# Minibinder design against a DsrE family protein

Target, a DsrE family protein from Pseudomonadota: MVEDIGRAPADARFAVAFDVPGAAELGELNPAIERAAKFVNMHVAHGVPEDDIRIAIVIHNVAVFDTLTEDARSAHGLGENASAAMIRAMLGQGVRFIVCGQSAAGLGVRRDELIPGVEIALSAMTAHALLQQHGYTLNPF

Starting binder, 75 residues: SEEEIEKRDEYNVRNLELVRRSYIRRREEAESEEEREEAREQTLSYLRNLEKQAERTGETSLREAIREFIREYLN

Folding the sequences together gives this model.
């Protein structure tokens, strides 16, 4: 089937973890989170059923600030969260967002400051290890 | 490469402004001395770990910016 270069493998199923350590520039969408959305869109366009694509996004370091509610952004003296609508939409589509608890603690971010549906793990390392044990592969891009 | 390190260095230095804004606001809004000290200790611990990373990666501007942050706001 060499002529099918533009198609995903016929029985492809994906469980993919993305690692996001960096915050978006002011007023911009987080590009690493966008990349995860593009992964889904690209594979759906090339024949993978959306239900066969599972995404987990592990958030750590200053990227935690991109997962805050607007009230929490104010509590941290930060401006608008341009990624909030995208994150809420992705959560509604079943994408998991998992915040590093060590990063949250160091940056003074409480659980009630995170967009509803965002999870917390003990650490980013813990999240990745557990995801891998449950069949997620790490996307290195 | 040296160019990649410089780009990461610049990016991470800019991101310290987010940490600074957050720390200052949390300090200002603290309702007790215990809360103020907790904010200080959390921020210091975060920055010390980032400083070790900057030393390993060669992010020289980031390391110096962290030391200045600590000196100016966390002493």
């Amino acid at each position: 089937m060499v002529e099918d270069i533009g198609r995903a493998p016929a029985d492809a199923r994906f469980a993919v973890a993305f690692d996001v350590p960096g915050a978006a520039e002011l007023g911009e969408l987080n590009p690493a989170i966008e990349r995860a959305a593009k992964f889904v869109n690209m594979h759906v366009a090339h024949g993978v059923p959306e239900d066969d694509i599972r995404i987990a996004i592990v958030i750590h370091n200053v990227a935690v600030f991109d997962t805050l509610t607007e009230d929490a952004r104010s509590a941290h003296g930060l401006g608008e969260n341009a990624s909030a609508a995208m994150i809420r939409a992705m959560l509604g589509q079943g994408v998991r967002f998992i915040v590093c608890g060590q990063s949250a603690a160091g940056l003074g971010v409480r659980r009630d400051e995170l967009i509803p549906g965002v999870e917390i793990a003990l650490s980013a390392m813990t999240a990745h290890a557990l995801l891998q044990q449950h069949g997620y592969t790490l996307n290195p891009f | 490469s040296e160019e990649e390190i410089e780009k990461r260095d610049e990016y991470n230095v800019r991101n310290l402004e987010l940490v600074r804004r957050s720390y200052i606001r949390r300090r200002e809004e603290a309702e007790s001395e215990e809360e103020r000290e907790e904010a200080r200790e959390q921020t210091l611990s975060y920055l010390r770990n980032l400083e070790k990373q900057a030393e390993r990666t060669g992010e020289t501007s980031l390391r110096e910016a962290i030391r200045e942050f600590i000196r100016e706001y966390l002493n």

The target site comprised helical residues (Val62, Phe65, Ser74 to His76, Ser103, Ala105 to Leu107) and loop residues (Gly22 to Leu26, Asn61, Gly77, Leu78, Gly108). The binder met it mainly through helix 1, with Gln42 and Tyr46 contributing from helix 2. No binder here was made or assayed, so all structures and outcomes were computed. Each mutation was made in the binder and compared with the best design so far.

Round 1. p.Arg25Phe replaced a helix 1 arginine that hydrogen-bonded to the backbone of target Ser74 and lay against His76 and Gly77. The calculation disfavored it. The ring contacted target Ala75, His76 and Gly77 but could not form the Ser74 bond. Binder Ser22 also lost its backbone bond to target His76, and binder Leu18 left target Leu78, suggesting that the rigid ring disturbed its neighbors.

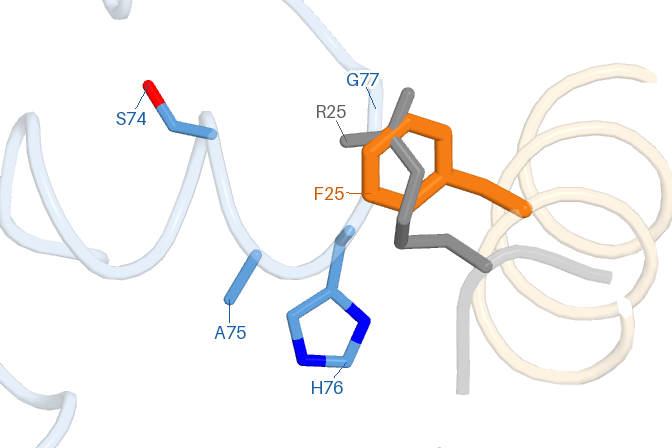
p.Arg25Phe beside target Ser74 to Gly77, with the old side chain gray, the new one orange and target residues blue. Each close-up shows one of several predicted models, with close polar atoms joined by dashes; some don't hold up in repeat predictions, and the text doesn't count them.

Round 2. p.Gln42Glu put a negative charge on helix 2, where glutamine rested against target Gly106. This was expected to hurt. Glutamate only grazed target Ala105, Gly106 and Gly108, and the binder shifted position. These residues offered no positive partner, which may have made a carboxylate costly.

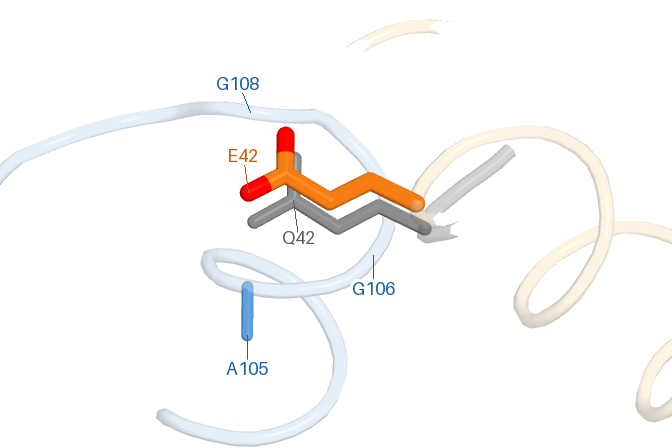
p.Gln42Glu with target Ala105, Gly106 and Gly108.

Round 3. p.Arg25Tyr placed a hydroxyl-bearing ring where arginine bonded to target Ser74. It was predicted to be harmful. Like phenylalanine, tyrosine lay on target Ala75 to Gly77, and both the Ser74 bond and binder Ser22's backbone bond disappeared. The hydroxyl apparently did not compensate for the ring's shape.

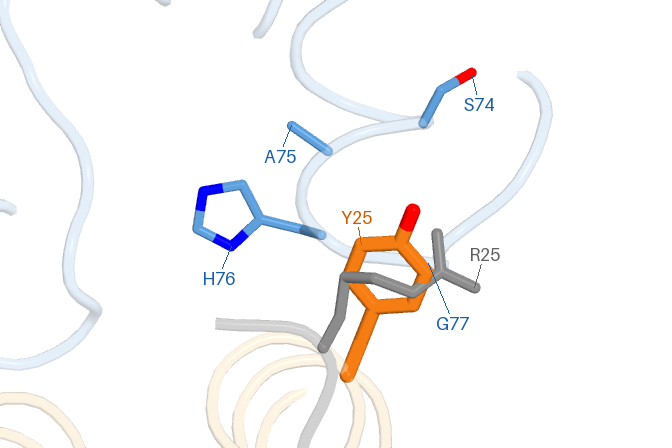
p.Arg25Tyr with target Ser74 to Gly77.

Round 4. p.Arg25Ala trimmed the same arginine, which spanned target Ser74, His76 and Gly77, to a methyl group. The calculation was indifferent. Alanine touched only target His76, but binder Ser22 kept its backbone bond. In this design, ring bulk seemed to matter more than the missing Ser74 bond.

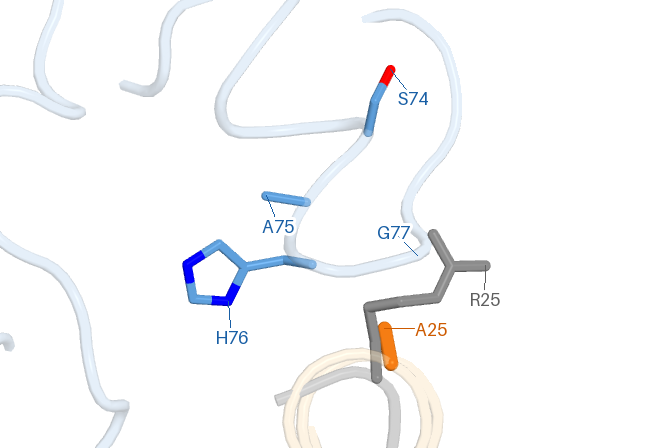
p.Arg25Ala with target Ser74 to Gly77.

Round 5. p.Arg21Ala shortened a helix 1 residue that leaned on target Leu78. It was predicted to be harmless, with no gain. Alanine scarcely reached target His76 to Leu78, while binder Tyr46 gained a hydrogen bond to target Asn61. The arginine's contact probably contributed little.

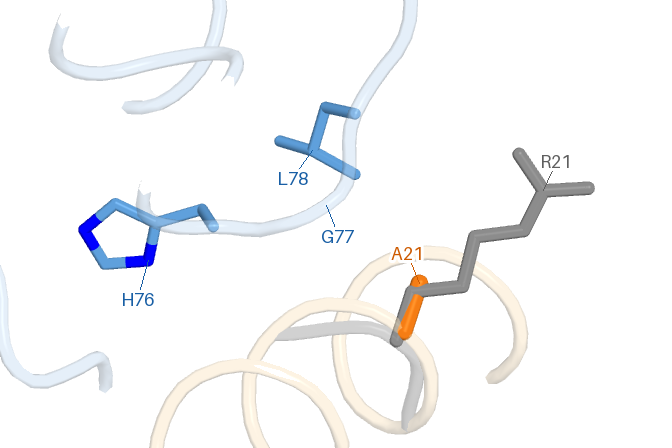
p.Arg21Ala with target His76, Gly77 and Leu78.

Round 6. p.Arg63Val changed a helix 3 residue that had no stable contact with the target. The calculation favored it, and it was carried forward. Valine made no stable contact either. Binder Tyr11 lost its bond to the backbone of target Ala23, and binder Leu18 and Val19 lost contact with target Leu78 and Leu107, respectively. The contacts did not explain the gain, which might have arisen within the binder's own fold.

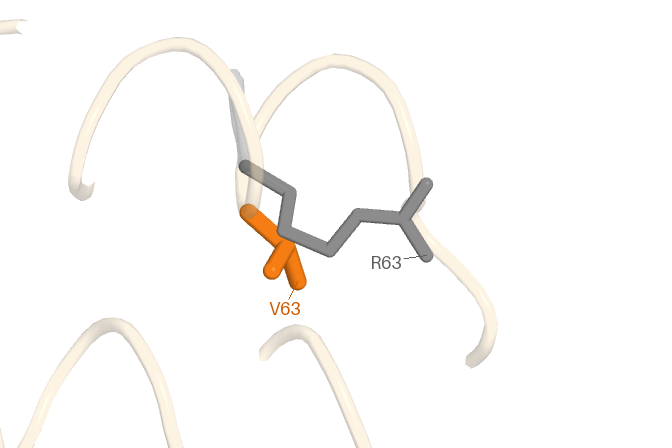
p.Arg63Val, with no target residue near enough to be drawn.

Round 7. p.Leu18Lys introduced a charge where a helix 1 leucine nestled against target Val62 and Phe65. The mutation was expected to hurt. Lysine touched target Ala23, Phe65 and Leu78 but not Val62, and binder Arg14 stopped packing against target Glu25. Despite contacts gained by binder Tyr11, Val19 and Tyr46, the nonpolar patch probably suited leucine's shape and hydrophobicity better.

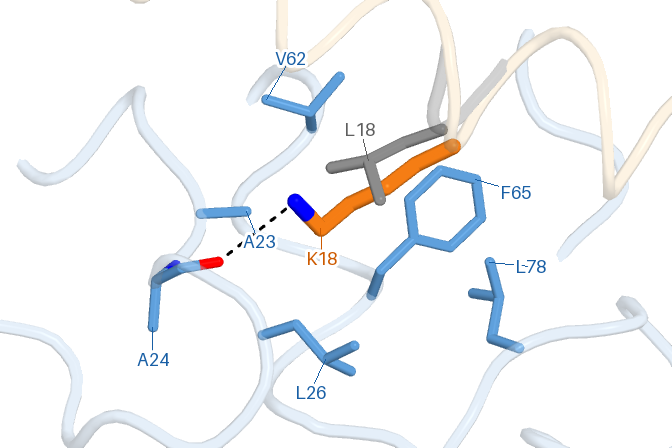
p.Leu18Lys among target Ala23, Ala24, Leu26, Val62, Phe65 and Leu78.

Round 8. p.Arg21Lys exchanged the arginine on target Leu78 for another long, positive residue. The prediction hardly moved. Lysine kept that contact, and binder Tyr46 bonded to target Asn61. Together with the alanine result, this suggested a tolerant position.

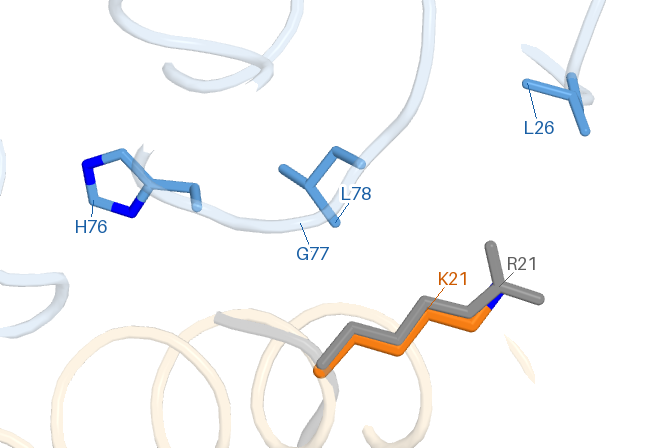
p.Arg21Lys with target Leu26, His76, Gly77 and Leu78.

Round 9. p.Tyr46Arg replaced the helix 2 ring that covered target Gly106 and Leu107. The calculation strongly disfavored it. Arginine retained those contacts and hydrogen-bonded to target Asn61, while binder Arg26 bonded to the backbone of target Leu107. The added bonds probably could not repay the cost of putting a flexible, charged chain on a largely nonpolar surface.

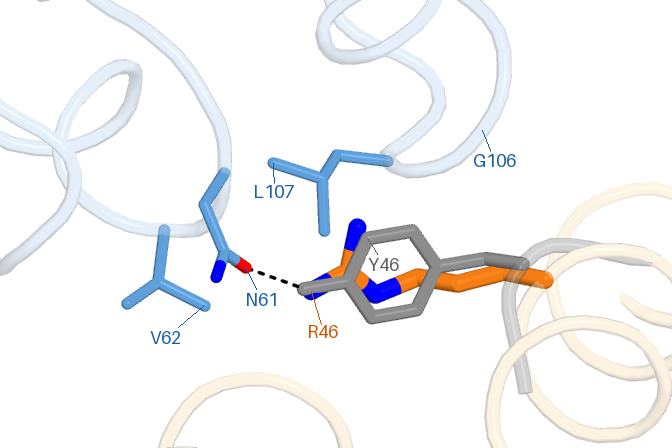
p.Tyr46Arg with target Asn61, Val62, Gly106 and Leu107.

Round 10. p.Tyr11Asn removed a helix 1 ring that sat on target Gly22. The predicted effect was neutral. Asparagine held no lasting contact, while binder Leu18 regained target Leu78 and binder Tyr46 bonded to target Asn61. Either the ring added little here or those gains offset its loss.

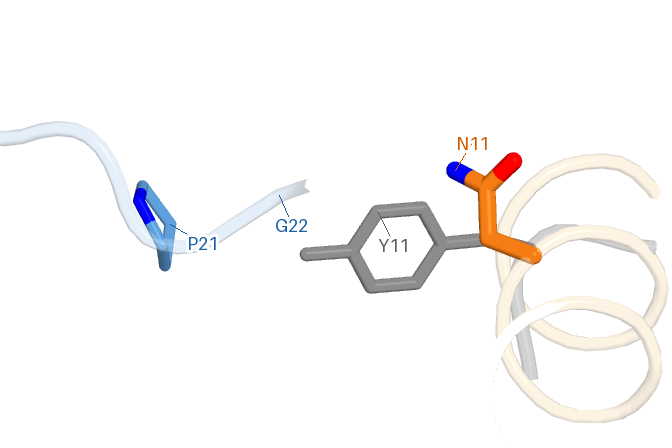
p.Tyr11Asn with target Pro21 and Gly22.

Round 11. p.Leu18Val put a shorter hydrophobic residue at the contact with target Val62 and Phe65. It was predicted to be harmful. Valine reached both, plus target Leu78, and binder Tyr11 and Arg26 regained bonds to the target backbone, so the contacts alone gave no explanation. Valine may have filled the space less well, and its beta-branching is less suited to a helix.

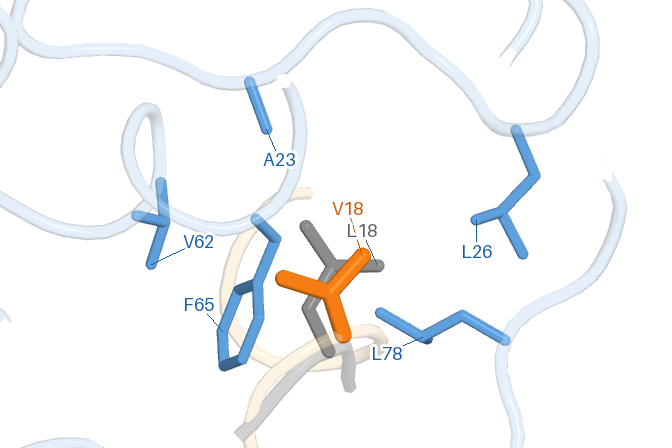
p.Leu18Val among target Ala23, Leu26, Val62, Phe65 and Leu78.

Round 12. p.Ser22Asn enlarged a helix 1 serine that fitted against target Phe65 and His76, bonding to His76 through both side chain and backbone. This was expected to hurt. Asparagine kept Phe65 and a hydrogen bond to His76, and added a bond to the backbone of target Leu107. However, the packing and backbone bond with His76 were lost, suggesting that the close approach needed a small side chain.

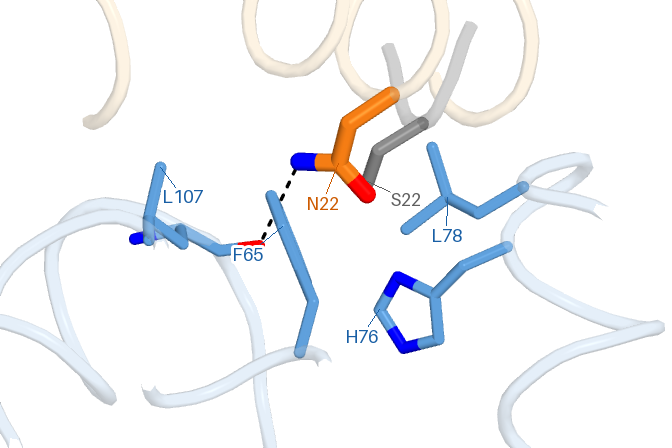
p.Ser22Asn with target Phe65, His76, Leu78 and Leu107.

Round 13. p.Arg25Tyr was tried in the design carrying Val63, where the arginine bonded to target Ser74 and lay along Ala75 to Gly77. It was predicted to be very harmful. Tyrosine kept the packing, and binder Leu18 gained target Leu26, but the Ser74 bond and binder Ser22's backbone bond were again lost. The ring likely fitted poorly, though the contacts did not show why the penalty grew.

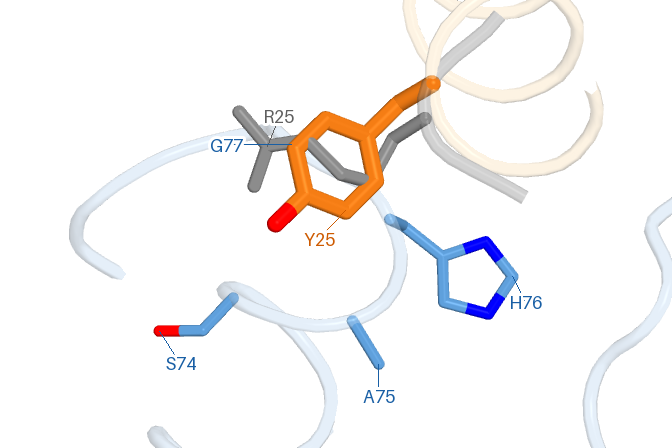
p.Arg25Tyr in the Val63 design, with target Ser74 to Gly77.

Round 14. p.Tyr46Phe removed the hydroxyl from the ring on target Gly106 and Leu107. It was predicted to be helpful and joined Val63 in the best design so far. Phenylalanine kept those contacts and extended to target Asn61 and Val62. Binder Tyr11 gained backbone partners in target Gly22 and Ala23, and binder Asn15 in Ala23, although binder Ser22 lost its backbone bond to target His76. A wholly nonpolar ring probably settled more snugly, consistent with arginine's poor showing here.

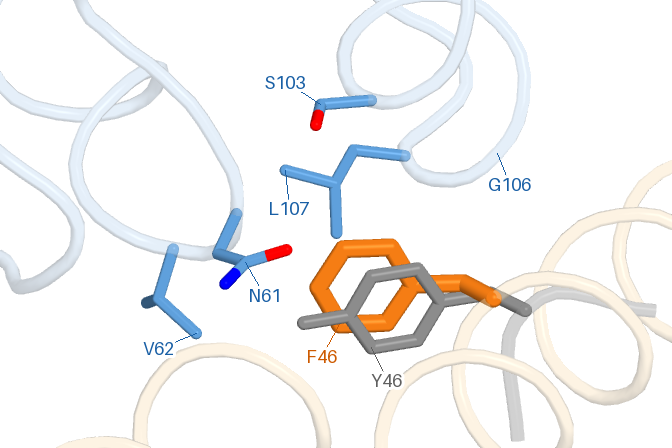
p.Tyr46Phe with target Asn61, Val62, Ser103, Gly106 and Leu107.

Round 15. p.Arg14Tyr replaced a helix 1 arginine that lay against target Glu25 and formed a salt bridge with it. The calculation disfavored the mutation. Tyrosine stayed against Glu25 and hydrogen-bonded to the backbone of target Leu26. The salt bridge was gone, but the ring's bulk beside this loop could also have been responsible.

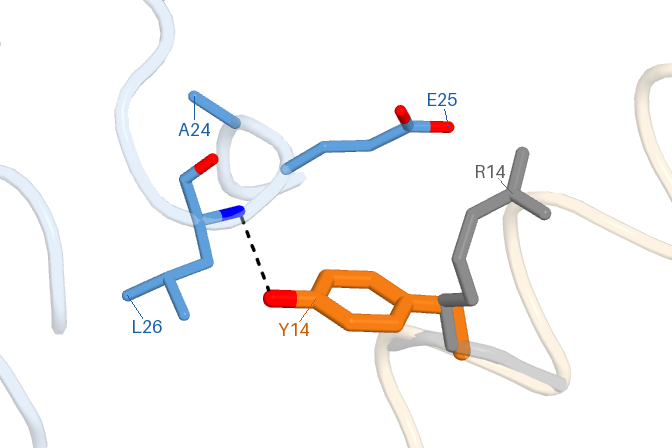
p.Arg14Tyr with target Ala24, Glu25 and Leu26.

Round 16. p.Arg14Gln substituted a neutral, flexible residue for the arginine paired with target Glu25. It was expected neither to help nor to hurt. Glutamine still touched Glu25, without a salt bridge. Charge thus seemed dispensable, pointing to shape as tyrosine's problem.

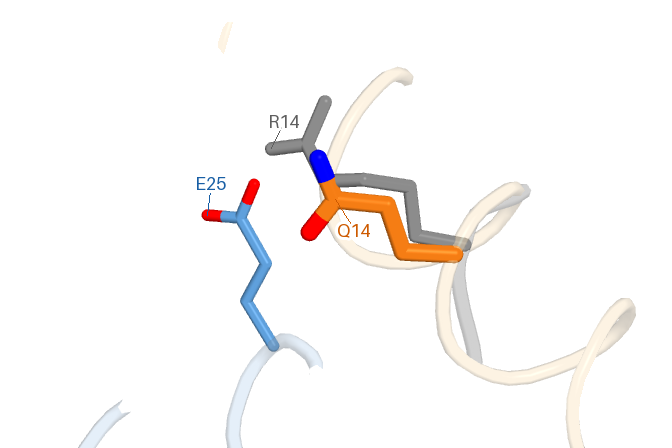
p.Arg14Gln with target Glu25.

Round 17. p.Arg25Ala was tried in the design carrying Phe46 and Val63, where the arginine still engaged target Ser74, His76 and Gly77. This time it was predicted to be harmful. Alanine touched only His76. Binder Ser22 recovered its backbone bond, but binder Tyr11 and Asn15 lost their bonds to the target's Gly22–Ala23 backbone. Since alanine had been tolerated earlier, the arginine's value appeared to depend on how the rest of the helix was seated.

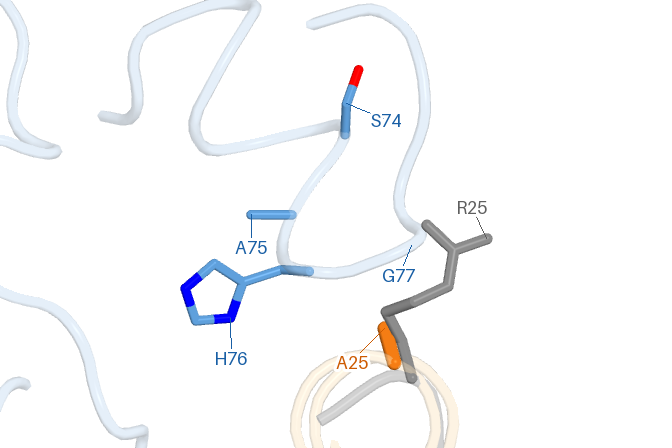
p.Arg25Ala in the Phe46/Val63 design, with target Ser74 to Gly77.

The best design overall was p.Tyr46Phe/p.Arg63Val, which the calculation strongly favored over the start and modelled with a confident interface.

Final binder: SEEEIEKRDEYNVRNLELVRRSYIRRREEAESEEEREEAREQTLSFLRNLEKQAERTGETSLVEAIREFIREYLN

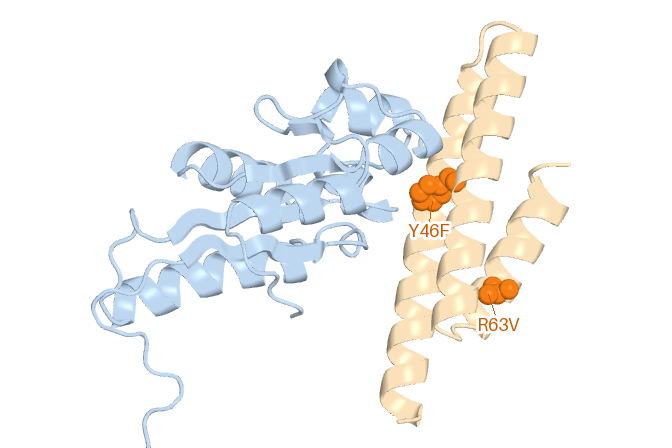
The final complex, with the target pale blue, the binder pale orange and the side chains that differ from the start as orange spheres.

For this target, the predictions favored a nonpolar center, with binder Leu18 against target Leu26, Val62, Phe65 and Leu78, and binder Phe46 against target Asn61, Val62, Gly106 and Leu107. They preferred a small serine at binder position 22 beside target His76, a neutral glutamine at 42 beside target Gly106, and arginine at 25, reaching the target's Ser74 backbone. Valine at 63 was favored without any stable target contact.

Binder Asn15, Val19, Arg26 and Gln53 also contacted the target in the final model but were never varied. Binder position 21 accepted alanine or lysine, 14 accepted glutamine, and 11 accepted asparagine before Phe46 was introduced. The predictions argued against charge at binder positions 18, 42 and 46, valine at 18, asparagine at 22, aromatic rings at 14 and 25, and alanine at 25 in the final design.